# Side-chain swaps in a minibinder against a GFA family protein

The target is a GFA family protein from Pseudomonadota.

Target sequence: MMTIKGSCHCGATRFSIDVEPASLTQCTCSICSKGGALWAYYKPEDVRIEPQTSNATYRWQSMMVEHNFCPTCGCITYNRSPSWVDMKPDLANPQLSVNARLFDDYDISGLPVQVLDGKNLCRACATRTERGLHAGQSRQARPPQAYEAGRWHRLLFAF

Starting minibinder: QPPVYSKEEKIAIVRELLRLMMEGEPEAAKAVARRKQFTLDNLRDVADDFDATVIFPVEQLIESQ

Modelled complex:
Amino acid sequence: MMTIKGSCHCGATRFSIDVEPASLTQCTCSICSKGGALWAYYKPEDVRIEPQTSNATYRWQSMMVEHNFCPTCGCITYNRSPSWVDMKPDLANPQLSVNARLFDDYDISGLPVQVLDGKNLCRACATRTERGLHAGQSRQARPPQAYEAGRWHRLLFAF
Amino acid sequence: QPPVYSKEEKIAIVRELLRLMMEGEPEAAKAVARRKQFTLDNLRDVADDFDATVIFPVEQLIESQ
């Protein structure tokens, strides 16, 4: 059994999860776009959040989603939201999403990232999309510079 | 011809649908959406004003008409 540990930068929020994520989610809605979190979705009982000496929350518009962040270091930590079965809330099984960028000693870079396009309500694109990385399409001329004397130059839209 | 709603009116309708759905009354929410002739295009116009986790259930509700 593998345990993933995570924390905000200052350590005021710490959590443990025994279930590895199969994928991560990038949400396009305005608050998630500004925050930049990569969500891993769990049942609340699968995430053990240690007692916190400080924590802050934010809710907006519908007020149905609890956005958590560390008020000391600013990290976006986790959200609590309703889950839905047949367009009814499943109040016994609320959803918890954890910002996987906070995982310690766990490499998330190889996990598939699915786009949840709430901003545009894409009926045909309820899963990962490849927009924005269309190879060679938005090219402009100059990549980063070449490697030089043990130093990398900044890359541009080379490829 | 469907009604023409302002952005504020669209937001208010979505909030009412969500309230009914959170109360466990999706059939009442469907009836409101049908009575107001609220469309997927109306929803798309204000989708960015809501968390995605609540806006997709509203989409499902409107599509179930």
């Amino acid at each position: 059994m593998m345990t993933i540990k995570g924390s905000c930068h200052c350590g005021a929020t710490r959590f443990s999860i025994d279930v590895e994520p199969a994928s991560l989610t990038q949400c396009t809605c305005s608050i998630c776009s500004k925050g930049g979190a990569l969500w891993a979705y769990y049942k609340p009982e699968d995430v053990r959040i240690e007692p916190q000496t400080s924590n802050a929350t934010y809710r907006w518009q519908s007020m149905m989603v609890e956005h958590n962040f560390c008020p000391t270091c600013g990290c976006i930590t986790y959200n609590r939201s309703p889950s839905w079965v047949d367009m009814k809330p499943d109040l016994a099984n609320p959803q918890l999403s954890v910002n996987a960028r906070l995982f310690d000693d766990y490499d998330i870079s190889g996990l598939p990232v699915q786009v949840l396009d709430g901003k545009n309500l894409c009926r045909a694109c309820a899963t990962r999309t490849e927009r924005g990385l269309h190879a060679g399409q938005s090219r402009q001329a100059r990549p980063p510079q070449a490697y030089e004397a043990g130093r990398w130059h900044r890359l541009l839209f080379a490829f | 011809q469907p009604p023409v709603y302002s952005k504020e009116e669209k937001i208010a309708i979505v909030r009412e649908l969500l309230r009914l759905m959170m109360e466990g009354e999706p059939e009442a929410a469907k009836a409101v959406a049908r009575r107001k002739q609220f469309t997927l295009d109306n929803l798309r116009d204000v989708a960015d004003d809501f968390d995605a986790t609540v806006i997709f259930p509203v989409e499902q509700l409107i599509e179930s008409q």

All structures and outcomes here are model predictions, untested in the lab.

## Round 1: K7R/M22A/A52H

With K7R/M22A/A52H, predicted binding holds steady. Binder position 7 has no lasting target contact as lysine or arginine. In helix 1, shrinking Met22 gives up most of its packing against the target's Met64, Pro82, Trp84 and Pro89. In helix 4, His52 keeps alanine's contact with target Leu116, reaches Cys27 and hydrogen-bonds to Tyr41. Loss and gain may cancel, and the starting design remains the baseline.

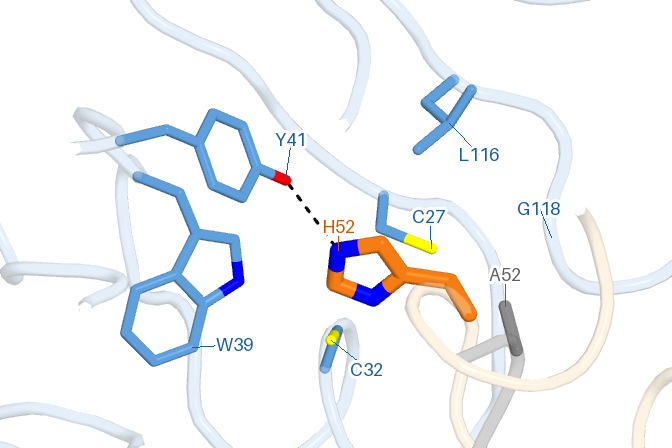
A52H near target Cys27, Tyr41 and Leu116, with the old side chain gray, the new one orange and target residues blue. These views use one predicted model apiece and draw its polar contacts as dashes; only those that persist from model to model count as bonds in the text.

## Round 2: A52H/E59A/Q60E

The model places A52H/E59A/Q60E above the baseline. His52 makes the same contacts, now with Met22 intact. Further along helix 4, Ala59 gives up glutamate's packing on target Leu121, while Glu60 stays against Met87 and adds a salt bridge to Arg151. The new polar pairings plausibly help, though no single swap can take the credit. All three enter the baseline.

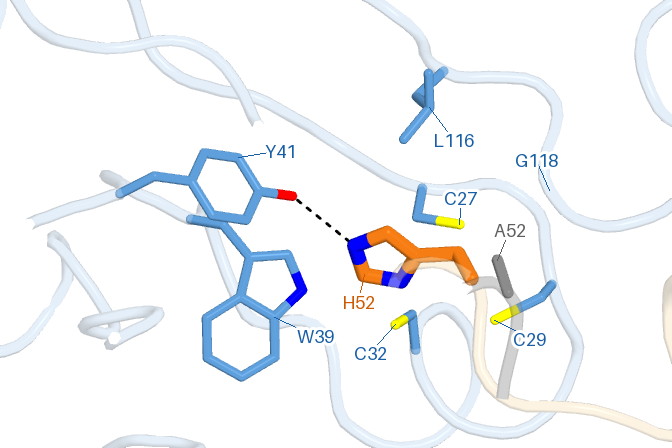
A52H beside target Cys27, Trp39, Tyr41 and Leu116.

## Round 3: D51T

D51T is a large predicted setback. Asp51, in the loop before helix 4, hydrogen-bonds to the target's Trp60 and His67. Threonine keeps the His67 bond but loses Trp60, suggesting that the site prefers a carboxylate able to engage both rings.

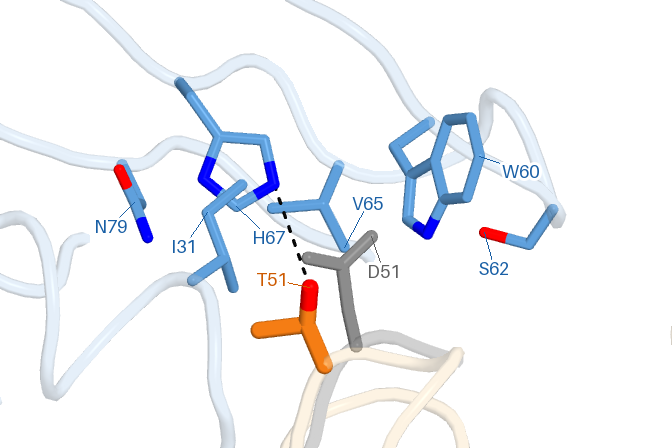
D51T among target Trp60, Val65 and His67.

## Round 4: L18I

The L18I variant probably binds far worse. Leu18 in helix 1 rests on target Met64, as does isoleucine, which also touches Ser62. Branching nearer the backbone may fit poorly here, but the contacts don't explain so large a drop.

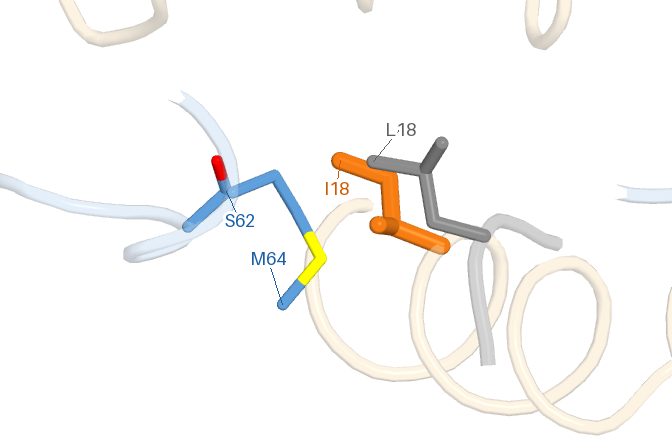
L18I next to target Ser62 and Met64.

## Round 5: D49S/E60P/L61Q

Under D49S/E60P/L61Q, the modelled interaction is strongly disfavoured. Ser49 in helix 3 loses aspartate's backbone hydrogen bond to target Gln61. The binder also shifts: Pro60 and Gln61 leave the target's Met87 for the area around its Tyr42, and the Arg151 salt bridge disappears. Proline lacks the backbone NH a helix relies on, so it may contribute by disturbing helix 4.

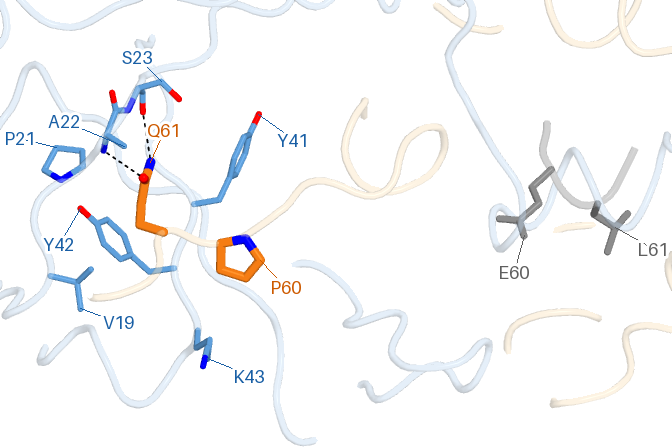
L61Q and E60P near target Pro21, Tyr42 and Lys43, with the old binder laid onto the new pose.

## Round 6: D48E/H52V/E60D

Predicted binding drops sharply with D48E/H52V/E60D. In helix 3, Glu48 trades aspartate's side-chain hydrogen bonds to target Ser30 for backbone ones and forms a salt bridge with Lys119. Val52 still packs on target Cys27 and Leu116 but cannot hydrogen-bond to Tyr41. The shorter Asp60 pairs with target Arg123 instead of Arg151. The new charge pairs apparently don't cover the losses.

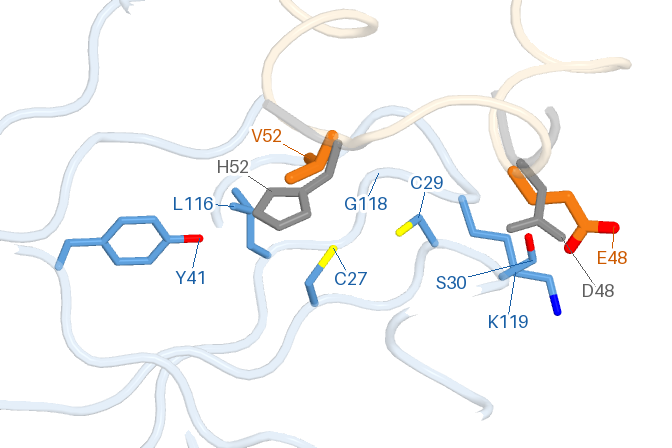
D48E and H52V with target Ser30, Tyr41, Leu116 and Lys119.

## Round 7: D51R/E63D

D51R/E63D lands far below the baseline in the model. Position 63 in helix 4 has no stable target contact before or after. Arg51 stretches to the target's Trp39, Asn79 and Ser97 but gives up the hydrogen bonds to Trp60 and His67. Given round 3, losing the aspartate is the likelier cause.

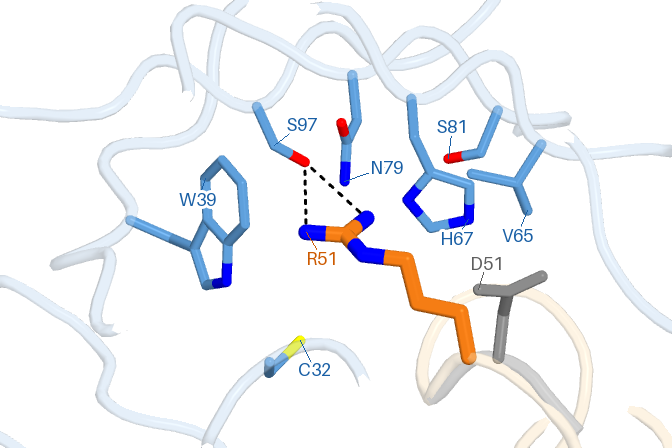
D51R among target Trp39, His67, Asn79 and Ser97.

## Round 8: T53Q

T53Q comes out as a predicted improvement. Thr53 in helix 4 touches and hydrogen-bonds to target Ser81. Glutamine still touches Ser81, adds packing on Val65 and hydrogen-bonds to Ser97 instead. Its longer arm seems to fill the space better while still offering a polar tip. Gln53 joins the baseline.

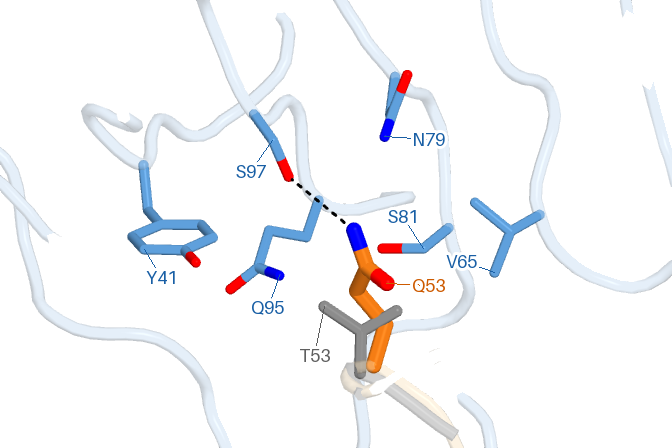
T53Q near target Val65, Ser81 and Ser97.

## Round 9: D51S/H52V

The D51S/H52V variant is expected to bind much worse. Ser51 only grazes target Trp60 and Val65, and Val52 again loses the bond to Tyr41. Stripping hydrogen bonds from two adjacent binder residues probably loosens the start of helix 4.

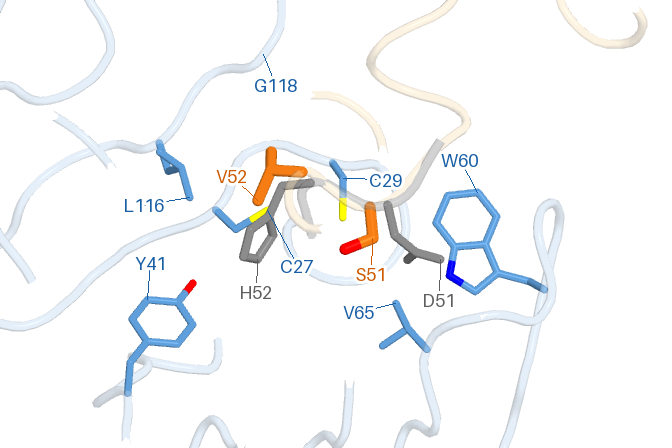
H52V and D51S with target Tyr41, Trp60, Val65 and Leu116.

## Round 10: H52P/E60Q

Under H52P/E60Q, predicted interaction with the target suffers badly. Pro52 packs on target Cys27, Cys29 and Leu116 but has no group to bond with Tyr41. Glu60, which in this baseline lies against target Ala149, gives way to a glutamine touching Met87. The missing histidine is a plausible cause, though the swaps aren't separated.

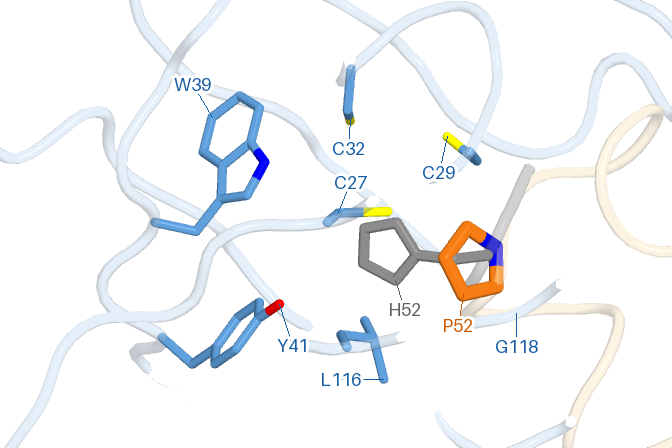
H52P beside target Cys27, Cys29, Tyr41 and Leu116.

## Round 11: R35E/H52A

With R35E/H52A, modelled binding falls. Position 35 in helix 2 makes no consistent target contact with either charge. Ala52 barely reaches target Cys27 and Leu116 and loses the Tyr41 bond. That again points to the histidine, although an indirect effect of the charge reversal is possible.

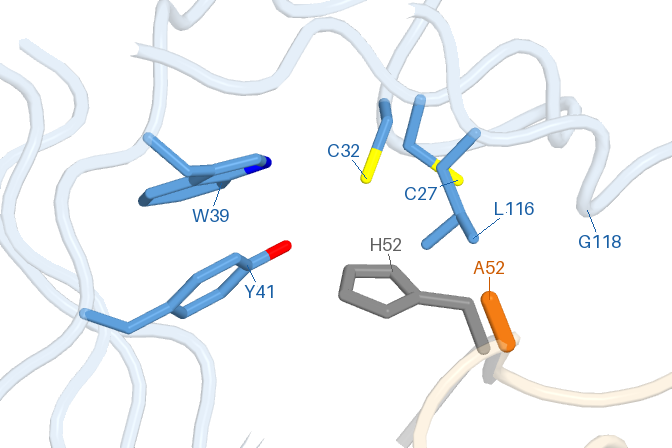
H52A near target Cys27, Tyr41 and Leu116.

## Round 12: I55F

The prediction puts I55F below the baseline. Ile55 in helix 4 only brushes target Leu121, whereas phenylalanine packs on both Gly118 and Leu121. But the binder's Leu43 and Ala47 lose their hold on Leu121, so the ring may be crowding out existing contacts.

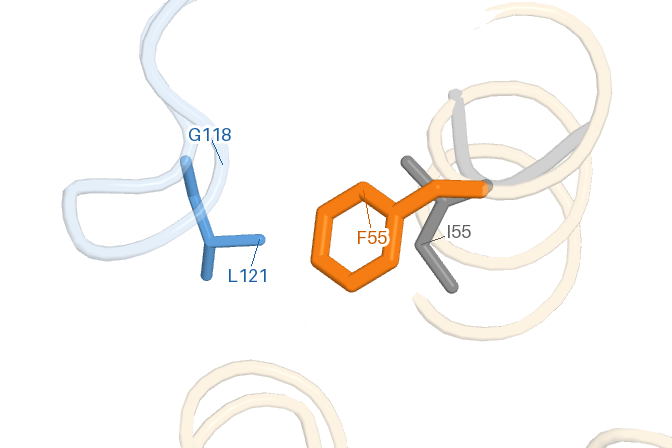
I55F against target Gly118 and Leu121.

## Round 13: G24I/V54I

For G24I/V54I, the computed verdict is a major setback. In the baseline, Gly24 sits in a loop skimming target Lys88 and Pro89, and Val54 in helix 4 rests on Met64. The model cannot place the variant reliably, so there are no new contacts to interpret. Extra bulk could strain the loop or crowd Met64.

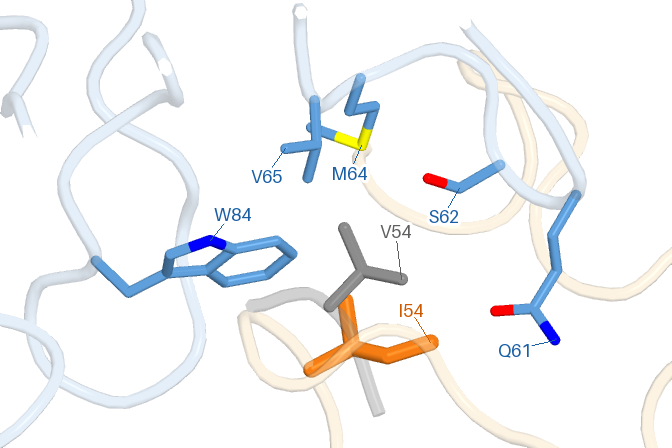
V54I near target Met64, Val65 and Trp84.

## Round 14: F56M

The F56M variant probably binds about equally well. Phe56 in helix 4 covers target Leu116, Asp117, Gly118, Leu121, Ala146 and Trp152. Methionine retains both leucines and the tryptophan and adds Leu155, suggesting that hydrophobic bulk matters more than an aromatic ring. The baseline keeps Phe56.

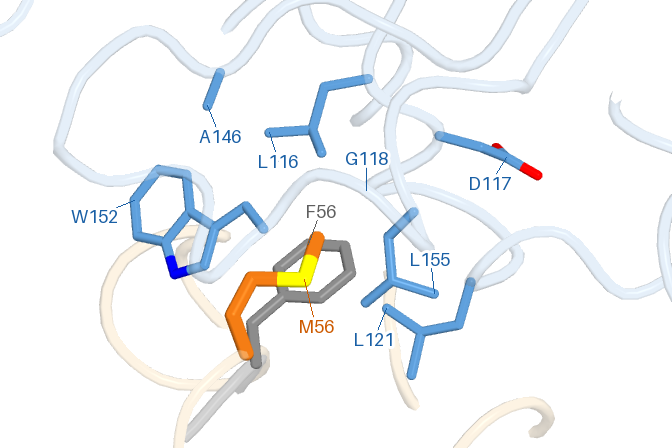
F56M among target Leu116, Leu121, Trp152 and Leu155.

## Round 15: L40Y/E60N

Under L40Y/E60N, the predicted interaction is favoured. Leu40 in helix 3 simply packs on target Trp152. Tyrosine packs on Leu121 and Arg123 and hydrogen-bonds to both Trp152 and the Leu121 backbone. Asn60 exchanges glutamate's contact with target Ala149 for packing on Arg151 and a hydrogen bond to the Trp152 backbone. Either or both may help secure these target loops, and both enter the baseline.

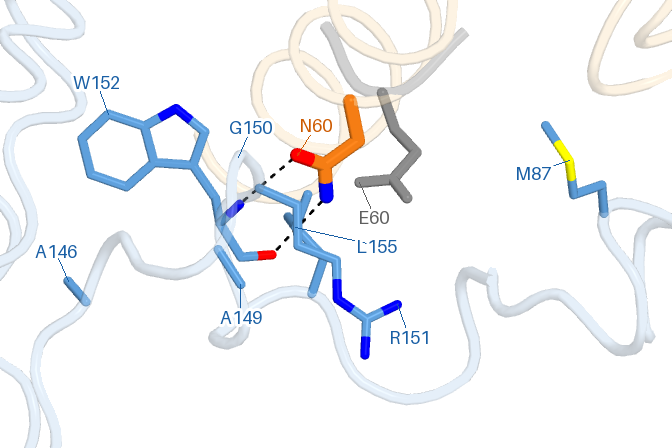
E60N with target Ala149, Arg151 and Trp152.

## Round 16: V54A/E63L

Predicted binding declines with V54A/E63L. Ala54 keeps valine's contact with target Met64 but loses Pro82. In this baseline Glu63 forms a salt bridge with target Arg123 and a hydrogen bond with Tyr147, while leucine can only lean on Arg123. Either loss could explain the drop, and neither swap is kept.

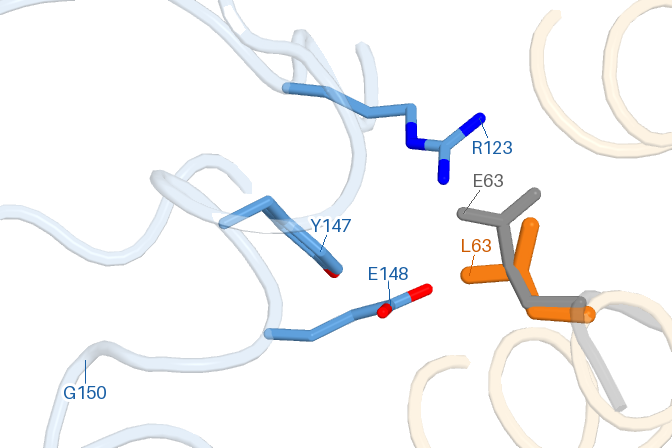
E63L near target Arg123 and Tyr147.

## The resulting design

The best design is the one from round 15, carrying L40Y/A52H/T53Q/E59A/Q60N relative to the start. It is predicted to bind far better than the starting design, with a confidently modelled interface.

Final sequence: QPPVYSKEEKIAIVRELLRLMMEGEPEAAKAVARRKQFTYDNLRDVADDFDHQVIFPVANLIESQ

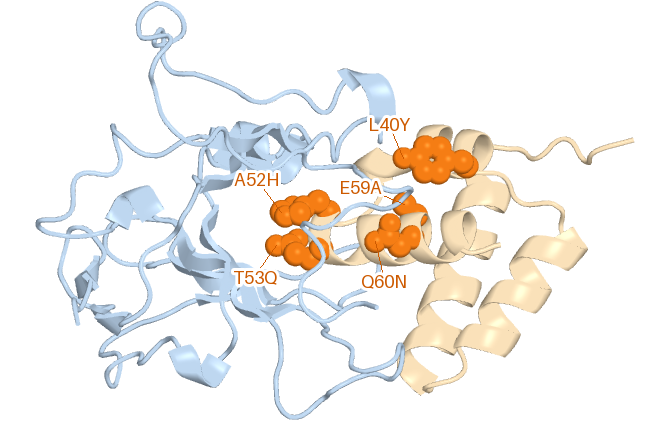
The final complex, with the target pale blue, the binder pale orange and side chains that differ from the start as orange spheres.

## What this target wants from a binder

The predictions favour a polar core at binder positions 51 to 53. Asp51 bonds to the target's Trp60 and His67, His52 to Tyr41, and Gln53 to Ser97. Single swaps support Asp51 and Gln53. His52 never changes alone, but every variant that removes it fares worse.

Around that core, the models favour closely fitted hydrophobic side chains. The binder's Leu18, Met22 and Val54 meet target Met64, while Met21, Met22 and Pro57 cover Trp84. Position 56 takes phenylalanine or methionine against target Leu116, Leu121 and Trp152.

At the edges, the preferred design uses hydrogen-bonding side chains: Asp48 at target Ser30, Tyr40 and Asn60 at Trp152, and Glu63 at Arg123 and Tyr147. The evidence for each comes only from combined swaps.

The predictions argue against replacing Asp51, putting isoleucine at 18 or adding a bulky ring at 55. More tentatively, they discourage proline at 52 or 60 and enlarging Gly24 and Val54 together. Extra contacts are a poor guide when they cost the binder ones it already has.